The surface this nanobody covered was mostly helical, a mix of charged and hydrophobic side chains bordered by loops and short stretches of strand. It belonged to the putative monovalent cation/H+ antiporter subunit E from Corynebacterium.

Target sequence: MNTLIYIPWLIKEIVVSAVTLAFSALRPHTGFDPVVVAYPLRVRSQWQIFWFSTSITVTPGTLSLGLRAPKREGDPTILLVQAVHGADPREVVDGLADMEARLAPAVRGQELQLAEDYYRRVS

Starting nanobody: QVQLQESGGGLVQPGGSLRLSCAASGDISDFYSEGWYRQSPGKQRELVATIYDDGPTTHVYSVKGRFTISRENAKNAWYLQMNSLKPEDTGVYYCHARFGFLNGSWGQGTQVTVSS

Predicted structure:
């Protein structure tokens, strides 16, 4: 983990996300469209999974809901993430992929093992 | 609000080449990433290629070696060079920019058709 680069970046994202969410709540038409995505992790270390999950939960607008263990050897561990602005579920997944790669730069070249049924709308 | 405009789509024969361009209405120097997606009839939109703010590129395996993404910050634009096109590459191609965590913008889409 590259702490000198990741932590300042995360603090910035927390502040920006908080401001964005606050302004969304002040609008007459908020645009909330909550979704849960089944995010296929590329990180494998328990420390990396913990920090990634924590980063998601402390960022306003997203919440780590839990992990699903792989069913077969070679399948990724799935992190369930709720996002309040989920009008485009693919954008949610790709934003999480960027955060994961900032936490663990070695994964940036790895393709996500994304299932076709990777999301469900909430409400 | 940044607006994105694609250009360069069209009809091409198998084995041919096309170059897609995406022009942004603002400065792209501090974007998190710029990318291209495509949507074939009856399928979900899929990632084709991304270029990140620290320089690495990612391509989906089906296009690796055939497509190249590039960025030109001075022109607020990025490009997708598509070589050795196959009929399976047919679809609507969208450019995408990400400005922050879960904050991005899409273009309108440009049709690419690969047919003999």

All structures and binding outcomes here were computed, and none was measured. Numbering runs sequentially along each chain, without an antibody scheme. Each variant was made from, and compared with, the best binder so far, which I call the parent sequence.

At the start, the binder's CDR1 met the target's Trp9, Lys12 and Glu13, and CDR2 faced its Arg102 and Arg108. CDR3 reached from target Glu13 across to the helix carrying Glu91, Asp94 and Asp98.

Once arginine 98 to valine was introduced in CDR3, the predicted interaction weakened sharply. The arginine had lain against the target's Asp94 and Asp98, and with valine no reliable complex emerged. That acidic patch probably suited a long, positive side chain.

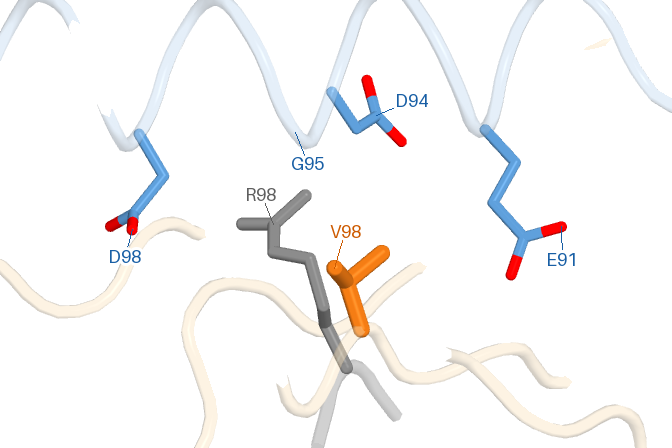
Arginine 98 to valine near target Glu91, Asp94 and Asp98, with the old side chain gray, the new one orange and target residues blue. Here and below, any dashes link polar atoms that lie close in one sampled model; only those that persist from model to model count as bonds in the text.

With glycine 100 to glutamate installed in CDR3, the nanobody was predicted to be an inferior binder. Glycine had only grazed target Glu13. Glutamate hydrogen-bonded to target Thr20, but the binder lost hydrogen bonds to Trp9 and Asp94 elsewhere. An acid so near Glu13 may have unsettled the loop.

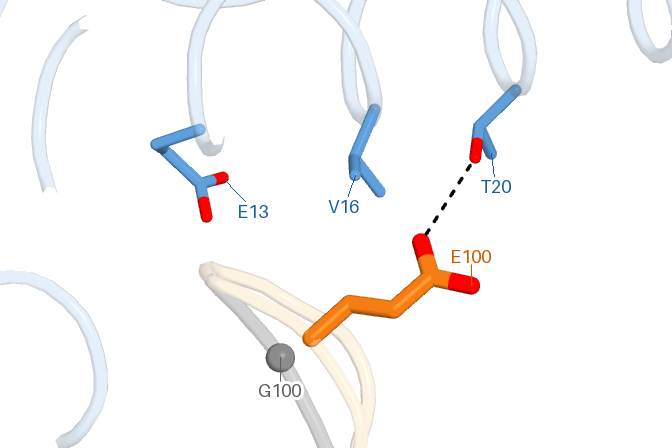
Glycine 100 to glutamate, with target Glu13, Val16 and Thr20.

If proline 56 to tyrosine were made in CDR2, the prediction ran, binding would be improved. Both residues rested against target Arg108. An aromatic ring offers arginine a broader face, though losing proline's backbone constraint could also have helped. This variant became the parent sequence.

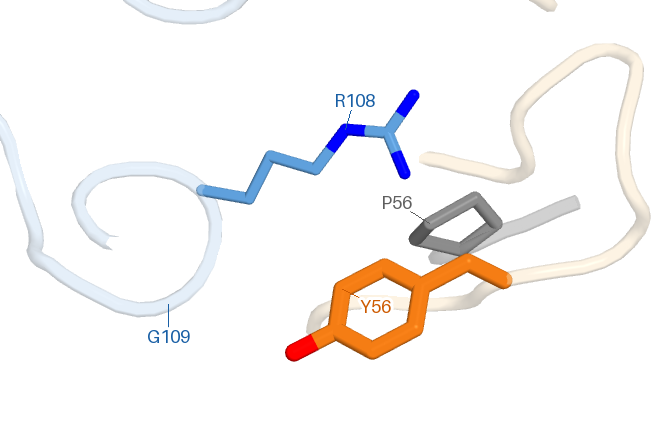
Proline 56 to tyrosine, with target Arg108 and Gly109.

Once tyrosine 32 to phenylalanine and phenylalanine 101 to tyrosine were introduced together, the modelled interaction weakened. In CDR1, Phe32 still touched target Trp9, Glu13 and Arg102 but lacked the hydrogen bonds to Trp9, Lys12 and Glu13. In CDR3, Tyr101 gained a hydrogen bond to target Thr62 and lost contact with Gly95. Either swap could have been responsible.

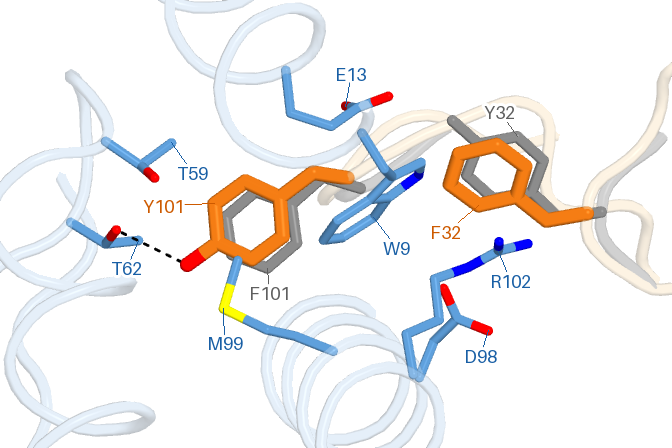
Tyrosine 32 to phenylalanine and phenylalanine 101 to tyrosine, with target Trp9, Glu13, Thr62, Met99 and Arg102.

With tyrosine 32 to histidine installed, the binder was expected to be roughly equivalent. Histidine kept the hydrogen bonds to target Lys12 and Glu13, lost the one to Trp9 and added a backbone bond to Arg102. A smaller polar ring apparently sufficed, but the parent sequence kept tyrosine.

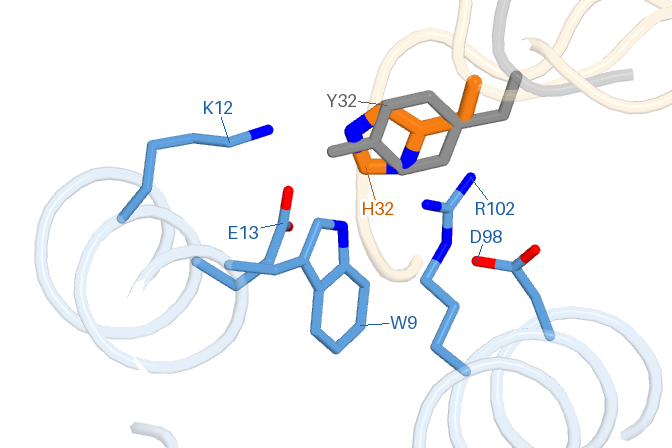
Tyrosine 32 to histidine, with target Trp9, Lys12, Glu13 and Arg102.

If tyrosine 32 to threonine and aspartate 54 to glutamate were made, binding would probably be badly compromised. No dependable complex was modelled. Threonine may have been too short for tyrosine's partners, or the longer acid in CDR2 may have upset Asp54's salt bridge to target Arg108. The two effects could not be separated.

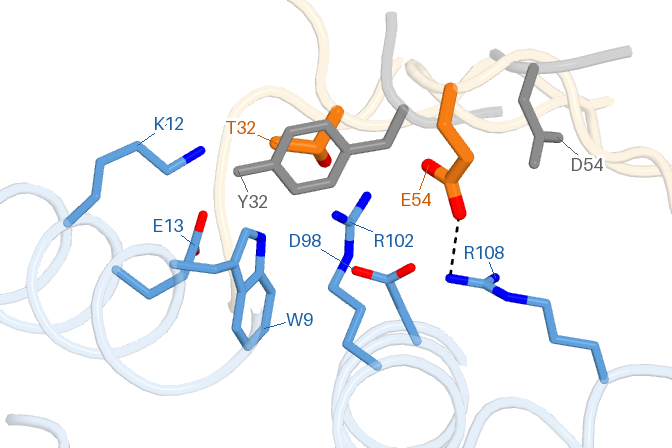
Tyrosine 32 to threonine and aspartate 54 to glutamate, with target Trp9, Lys12, Glu13 and Arg108.

Once threonine 58 to glutamate was introduced in CDR2, the predicted interaction stayed about the same. Threonine had touched target Arg108, whereas glutamate hydrogen-bonded to the backbone of Gly109 and formed no salt bridge. It looked like an even trade and was not kept.

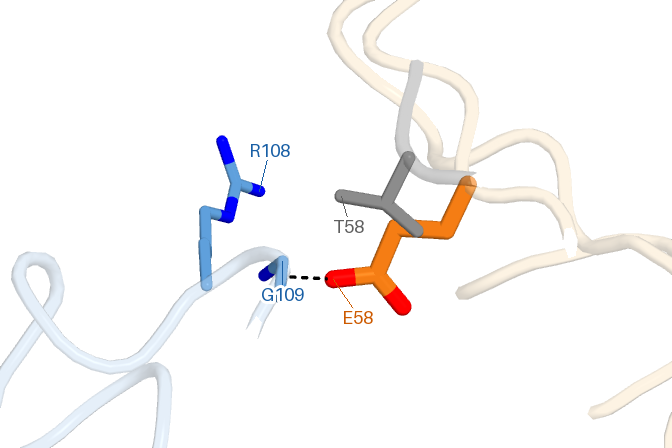
Threonine 58 to glutamate, with target Arg108 and Gly109.

With leucine 102 to glutamate installed in CDR3, the binder was predicted to be far inferior. Leucine had leaned on target Val92, and the variant could not be placed with confidence. A charge against that hydrophobic side chain, close to the target's Glu91, was probably costly.

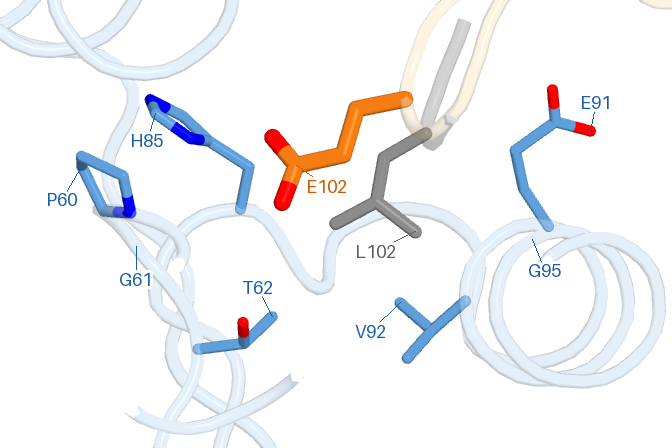
Leucine 102 to glutamate, with target Thr62, His85, Glu91 and Val92.

If arginine 98 to glycine were made, binding would probably be severely compromised. In this parent sequence, the arginine formed a salt bridge with target Glu91 besides touching Asp94 and Asp98. Glycine offered neither charge nor reach and, like valine, gave no trustworthy complex.

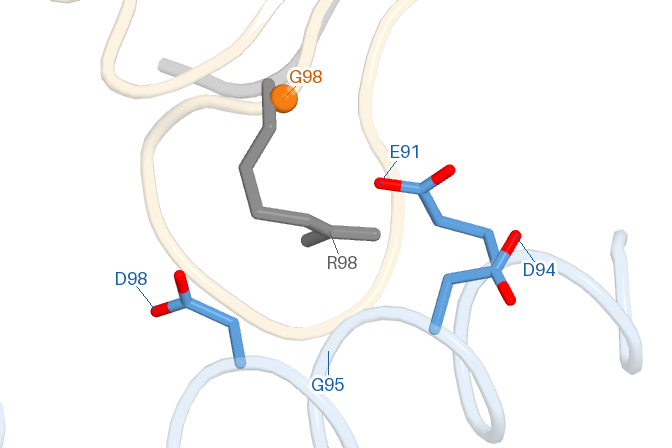
Arginine 98 to glycine, laid onto the earlier design's arrangement, with target Glu91, Asp94 and Asp98.

Once arginine 98 to tryptophan was introduced, the computed interaction weakened, though less drastically. The ring covered target Glu91, Asp94, Gly95 and Asp98, but the salt bridge disappeared, as did binder Trp106's hydrogen bond to Asp88. Bulk seemed to replace part of arginine's contribution, with the missing charge a likely reason for the shortfall.

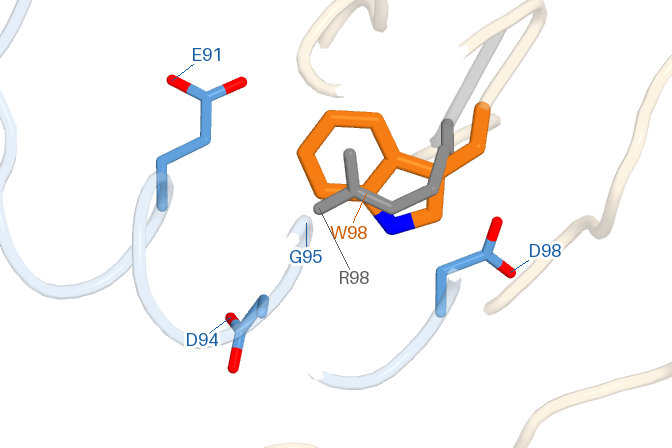
Arginine 98 to tryptophan, with target Glu91, Asp94, Gly95 and Asp98.

With aspartate 54 to asparagine and leucine 102 to arginine installed, the binder was expected to be much inferior, and no credible complex formed. One swap removed the charge paired with target Arg108, and the other put a charge where leucine had met Val92. The latter echoed the glutamate result, but neither swap was tested alone.

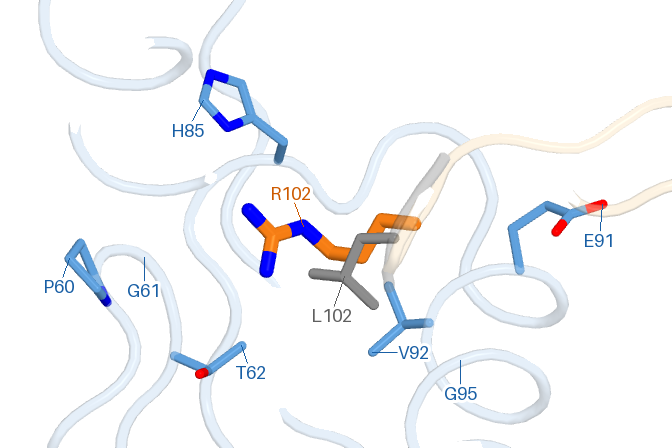
Leucine 102 to arginine, with target Thr62, His85, Glu91 and Val92.

If tyrosine 32 to asparagine and glycine 100 to serine were made, binding would probably be improved. Asparagine retained the hydrogen bonds to target Trp9, Lys12 and Glu13 with less bulk, and its backbone bonded to Arg102. Serine only brushed Glu13 and Val16. The credit belonged to the pair, and both were carried into the new parent sequence.

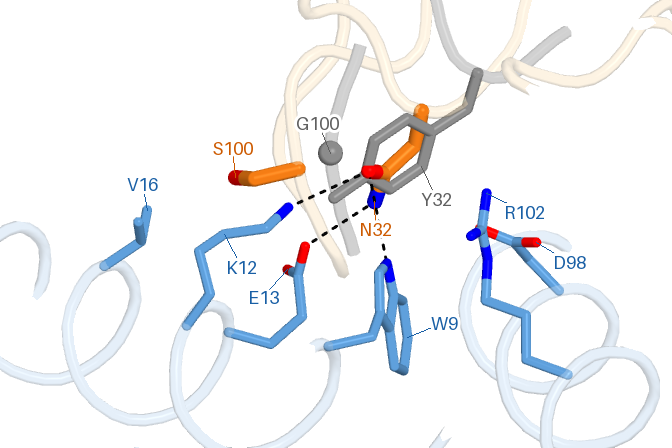
Tyrosine 32 to asparagine and glycine 100 to serine, with target Trp9, Lys12, Glu13, Val16 and Arg102.

Once tyrosine 56 to glycine was introduced, the predicted interaction persisted largely unaltered. Target Arg108 lost both the ring and its salt bridge with binder Asp54, while binder Ser33 gained a hydrogen bond to target Asp98. The earlier gain may therefore have owed something to removing proline, or new contacts compensated here. Tyrosine stayed.

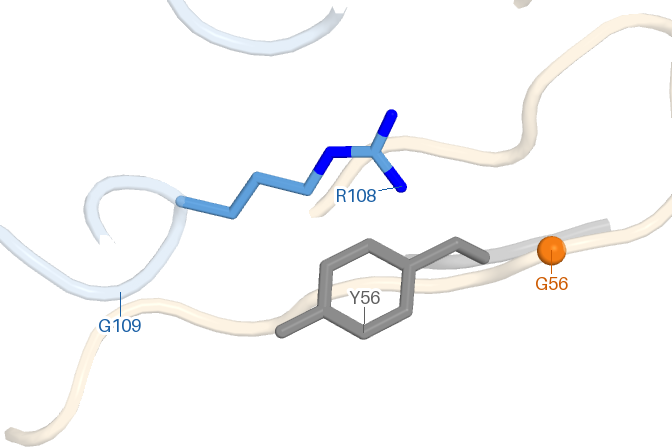
Tyrosine 56 to glycine, with target Arg108 and Gly109.

With phenylalanine 101 to leucine and glycine 104 to serine installed in CDR3, the binder was modelled as inferior. Leucine still reached target Thr62, Gly95 and Leu96 but no longer Thr59 or Met99. Serine added a hydrogen bond to target Glu91. A less well filled pocket was a plausible cause, although the swaps were not separated.

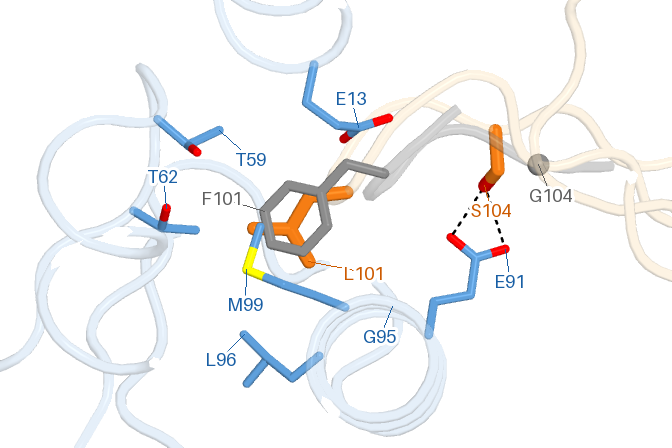
Phenylalanine 101 to leucine and glycine 104 to serine, with target Thr59, Thr62, Glu91, Leu96 and Met99.

If glycine 104 to lysine were made, binding would probably be improved. Glycine had hardly reached target Glu91, whereas lysine lay along it and formed a salt bridge. Binder Gln44 also gained a hydrogen bond to target Tyr119, while Arg98 left Asp94 and Asp98. A further positive charge apparently suited this acidic helix, and the variant became the parent sequence.

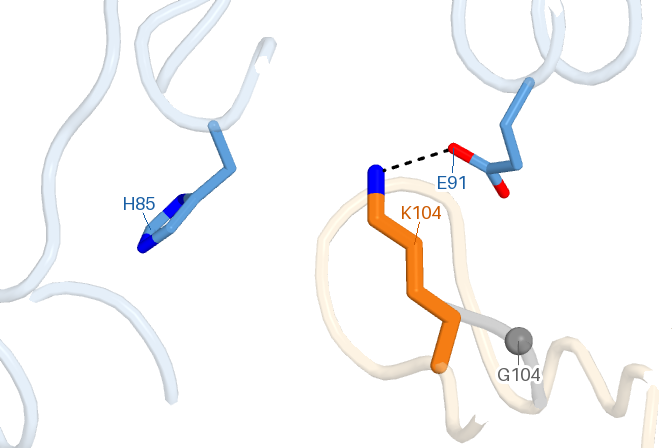
Glycine 104 to lysine, with target His85 and Glu91.

Once leucine 102 to valine was introduced, the computed interaction changed little. By now the leucine sat against target Ser17, Thr20 and His85, and valine kept Ser17 and Thr20 while binder Lys104 bonded to the His85 backbone. A smaller hydrophobic residue seemed adequate, but it was not adopted.

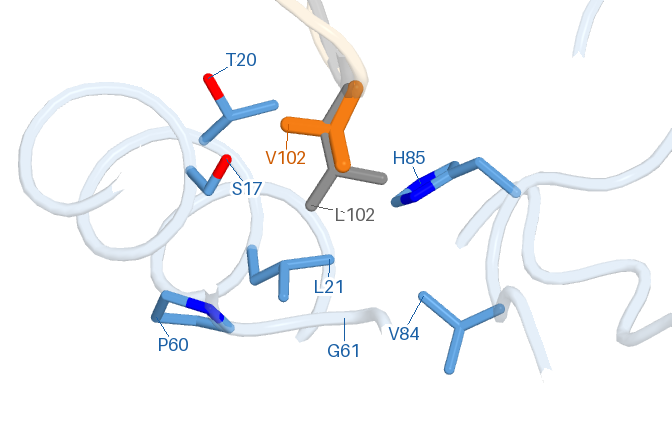
Leucine 102 to valine, with target Ser17, Thr20 and His85.

With phenylalanine 99 to leucine and leucine 102 to valine installed, the binder was predicted to be about equivalent. In CDR3, Leu99 kept the backbone hydrogen bond to target Lys12 and the contact with Val16, but no longer lay against Lys12. Valine again let go of His85, and binder Asn103 gained a hydrogen bond to target Thr20, perhaps compensating. Neither swap was kept.

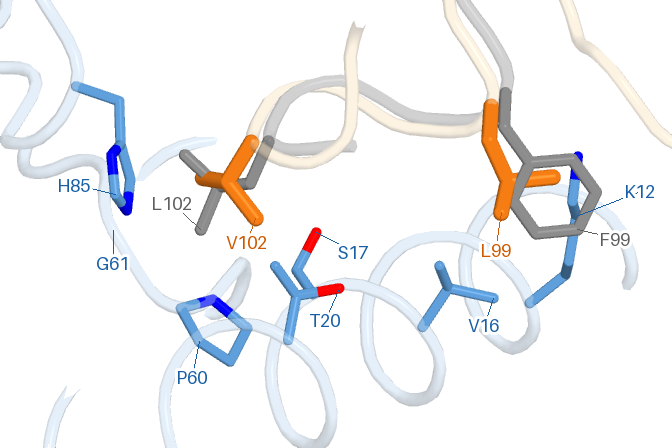
Phenylalanine 99 to leucine and leucine 102 to valine, with target Lys12, Val16, Ser17, Thr20 and His85.

If phenylalanine 99 to leucine were made alone, binding would probably be essentially untouched. The backbone bond to target Lys12 and the contact with Val16 again survived, suggesting that the aromatic ring was dispensable. The parent sequence stood.

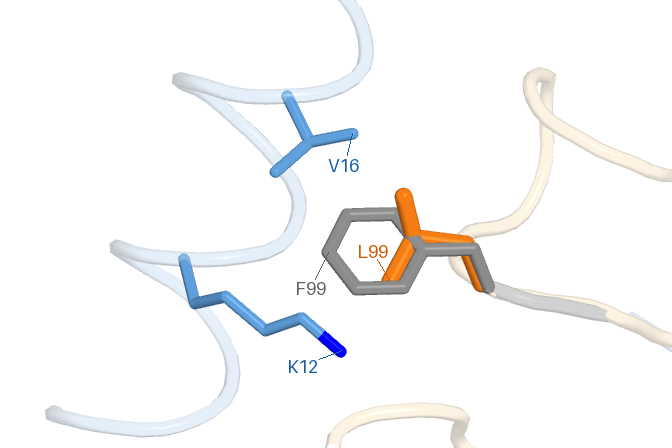
Phenylalanine 99 to leucine, with target Lys12 and Val16.

The best design overall carried tyrosine 32 to asparagine, proline 56 to tyrosine, glycine 100 to serine and glycine 104 to lysine. It was predicted to bind far better than the starting nanobody, with a confidently modelled interface.

Final nanobody: QVQLQESGGGLVQPGGSLRLSCAASGDISDFNSEGWYRQSPGKQRELVATIYDDGYTTHVYSVKGRFTISRENAKNAWYLQMNSLKPEDTGVYYCHARFSFLNKSWGQGTQVTVSS

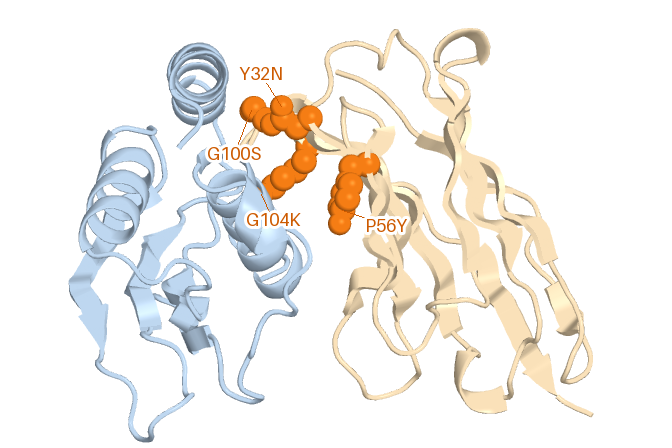
The whole final complex, with the target pale blue, the binder pale orange and the side chains that differ from the start as orange spheres.

Above all, the predictions favored long, positive side chains facing the target's acidic helix, with binder Arg98 and Lys104 both pairing with Glu91. They also favored a hydrogen-bonding residue at binder position 32, asparagine or else tyrosine or histidine, to meet target Trp9, Lys12 and Glu13. Phenylalanine remained the preferred residue at binder position 101, among target Thr62, Val92, Gly95 and Leu96, though it was only ever changed alongside another swap. Leucine or valine served at binder position 102, and phenylalanine or leucine at 99.

In CDR2, Asp53 and Asp54 paired with target Arg102 and Arg108, although the latter bridge could be lost without a predicted cost. Tyrosine was favored over proline at binder position 56, yet glycine later did about as well. The things to avoid, on these predictions, were short or uncharged residues at binder position 98, a charge at 102 and glutamate at 100.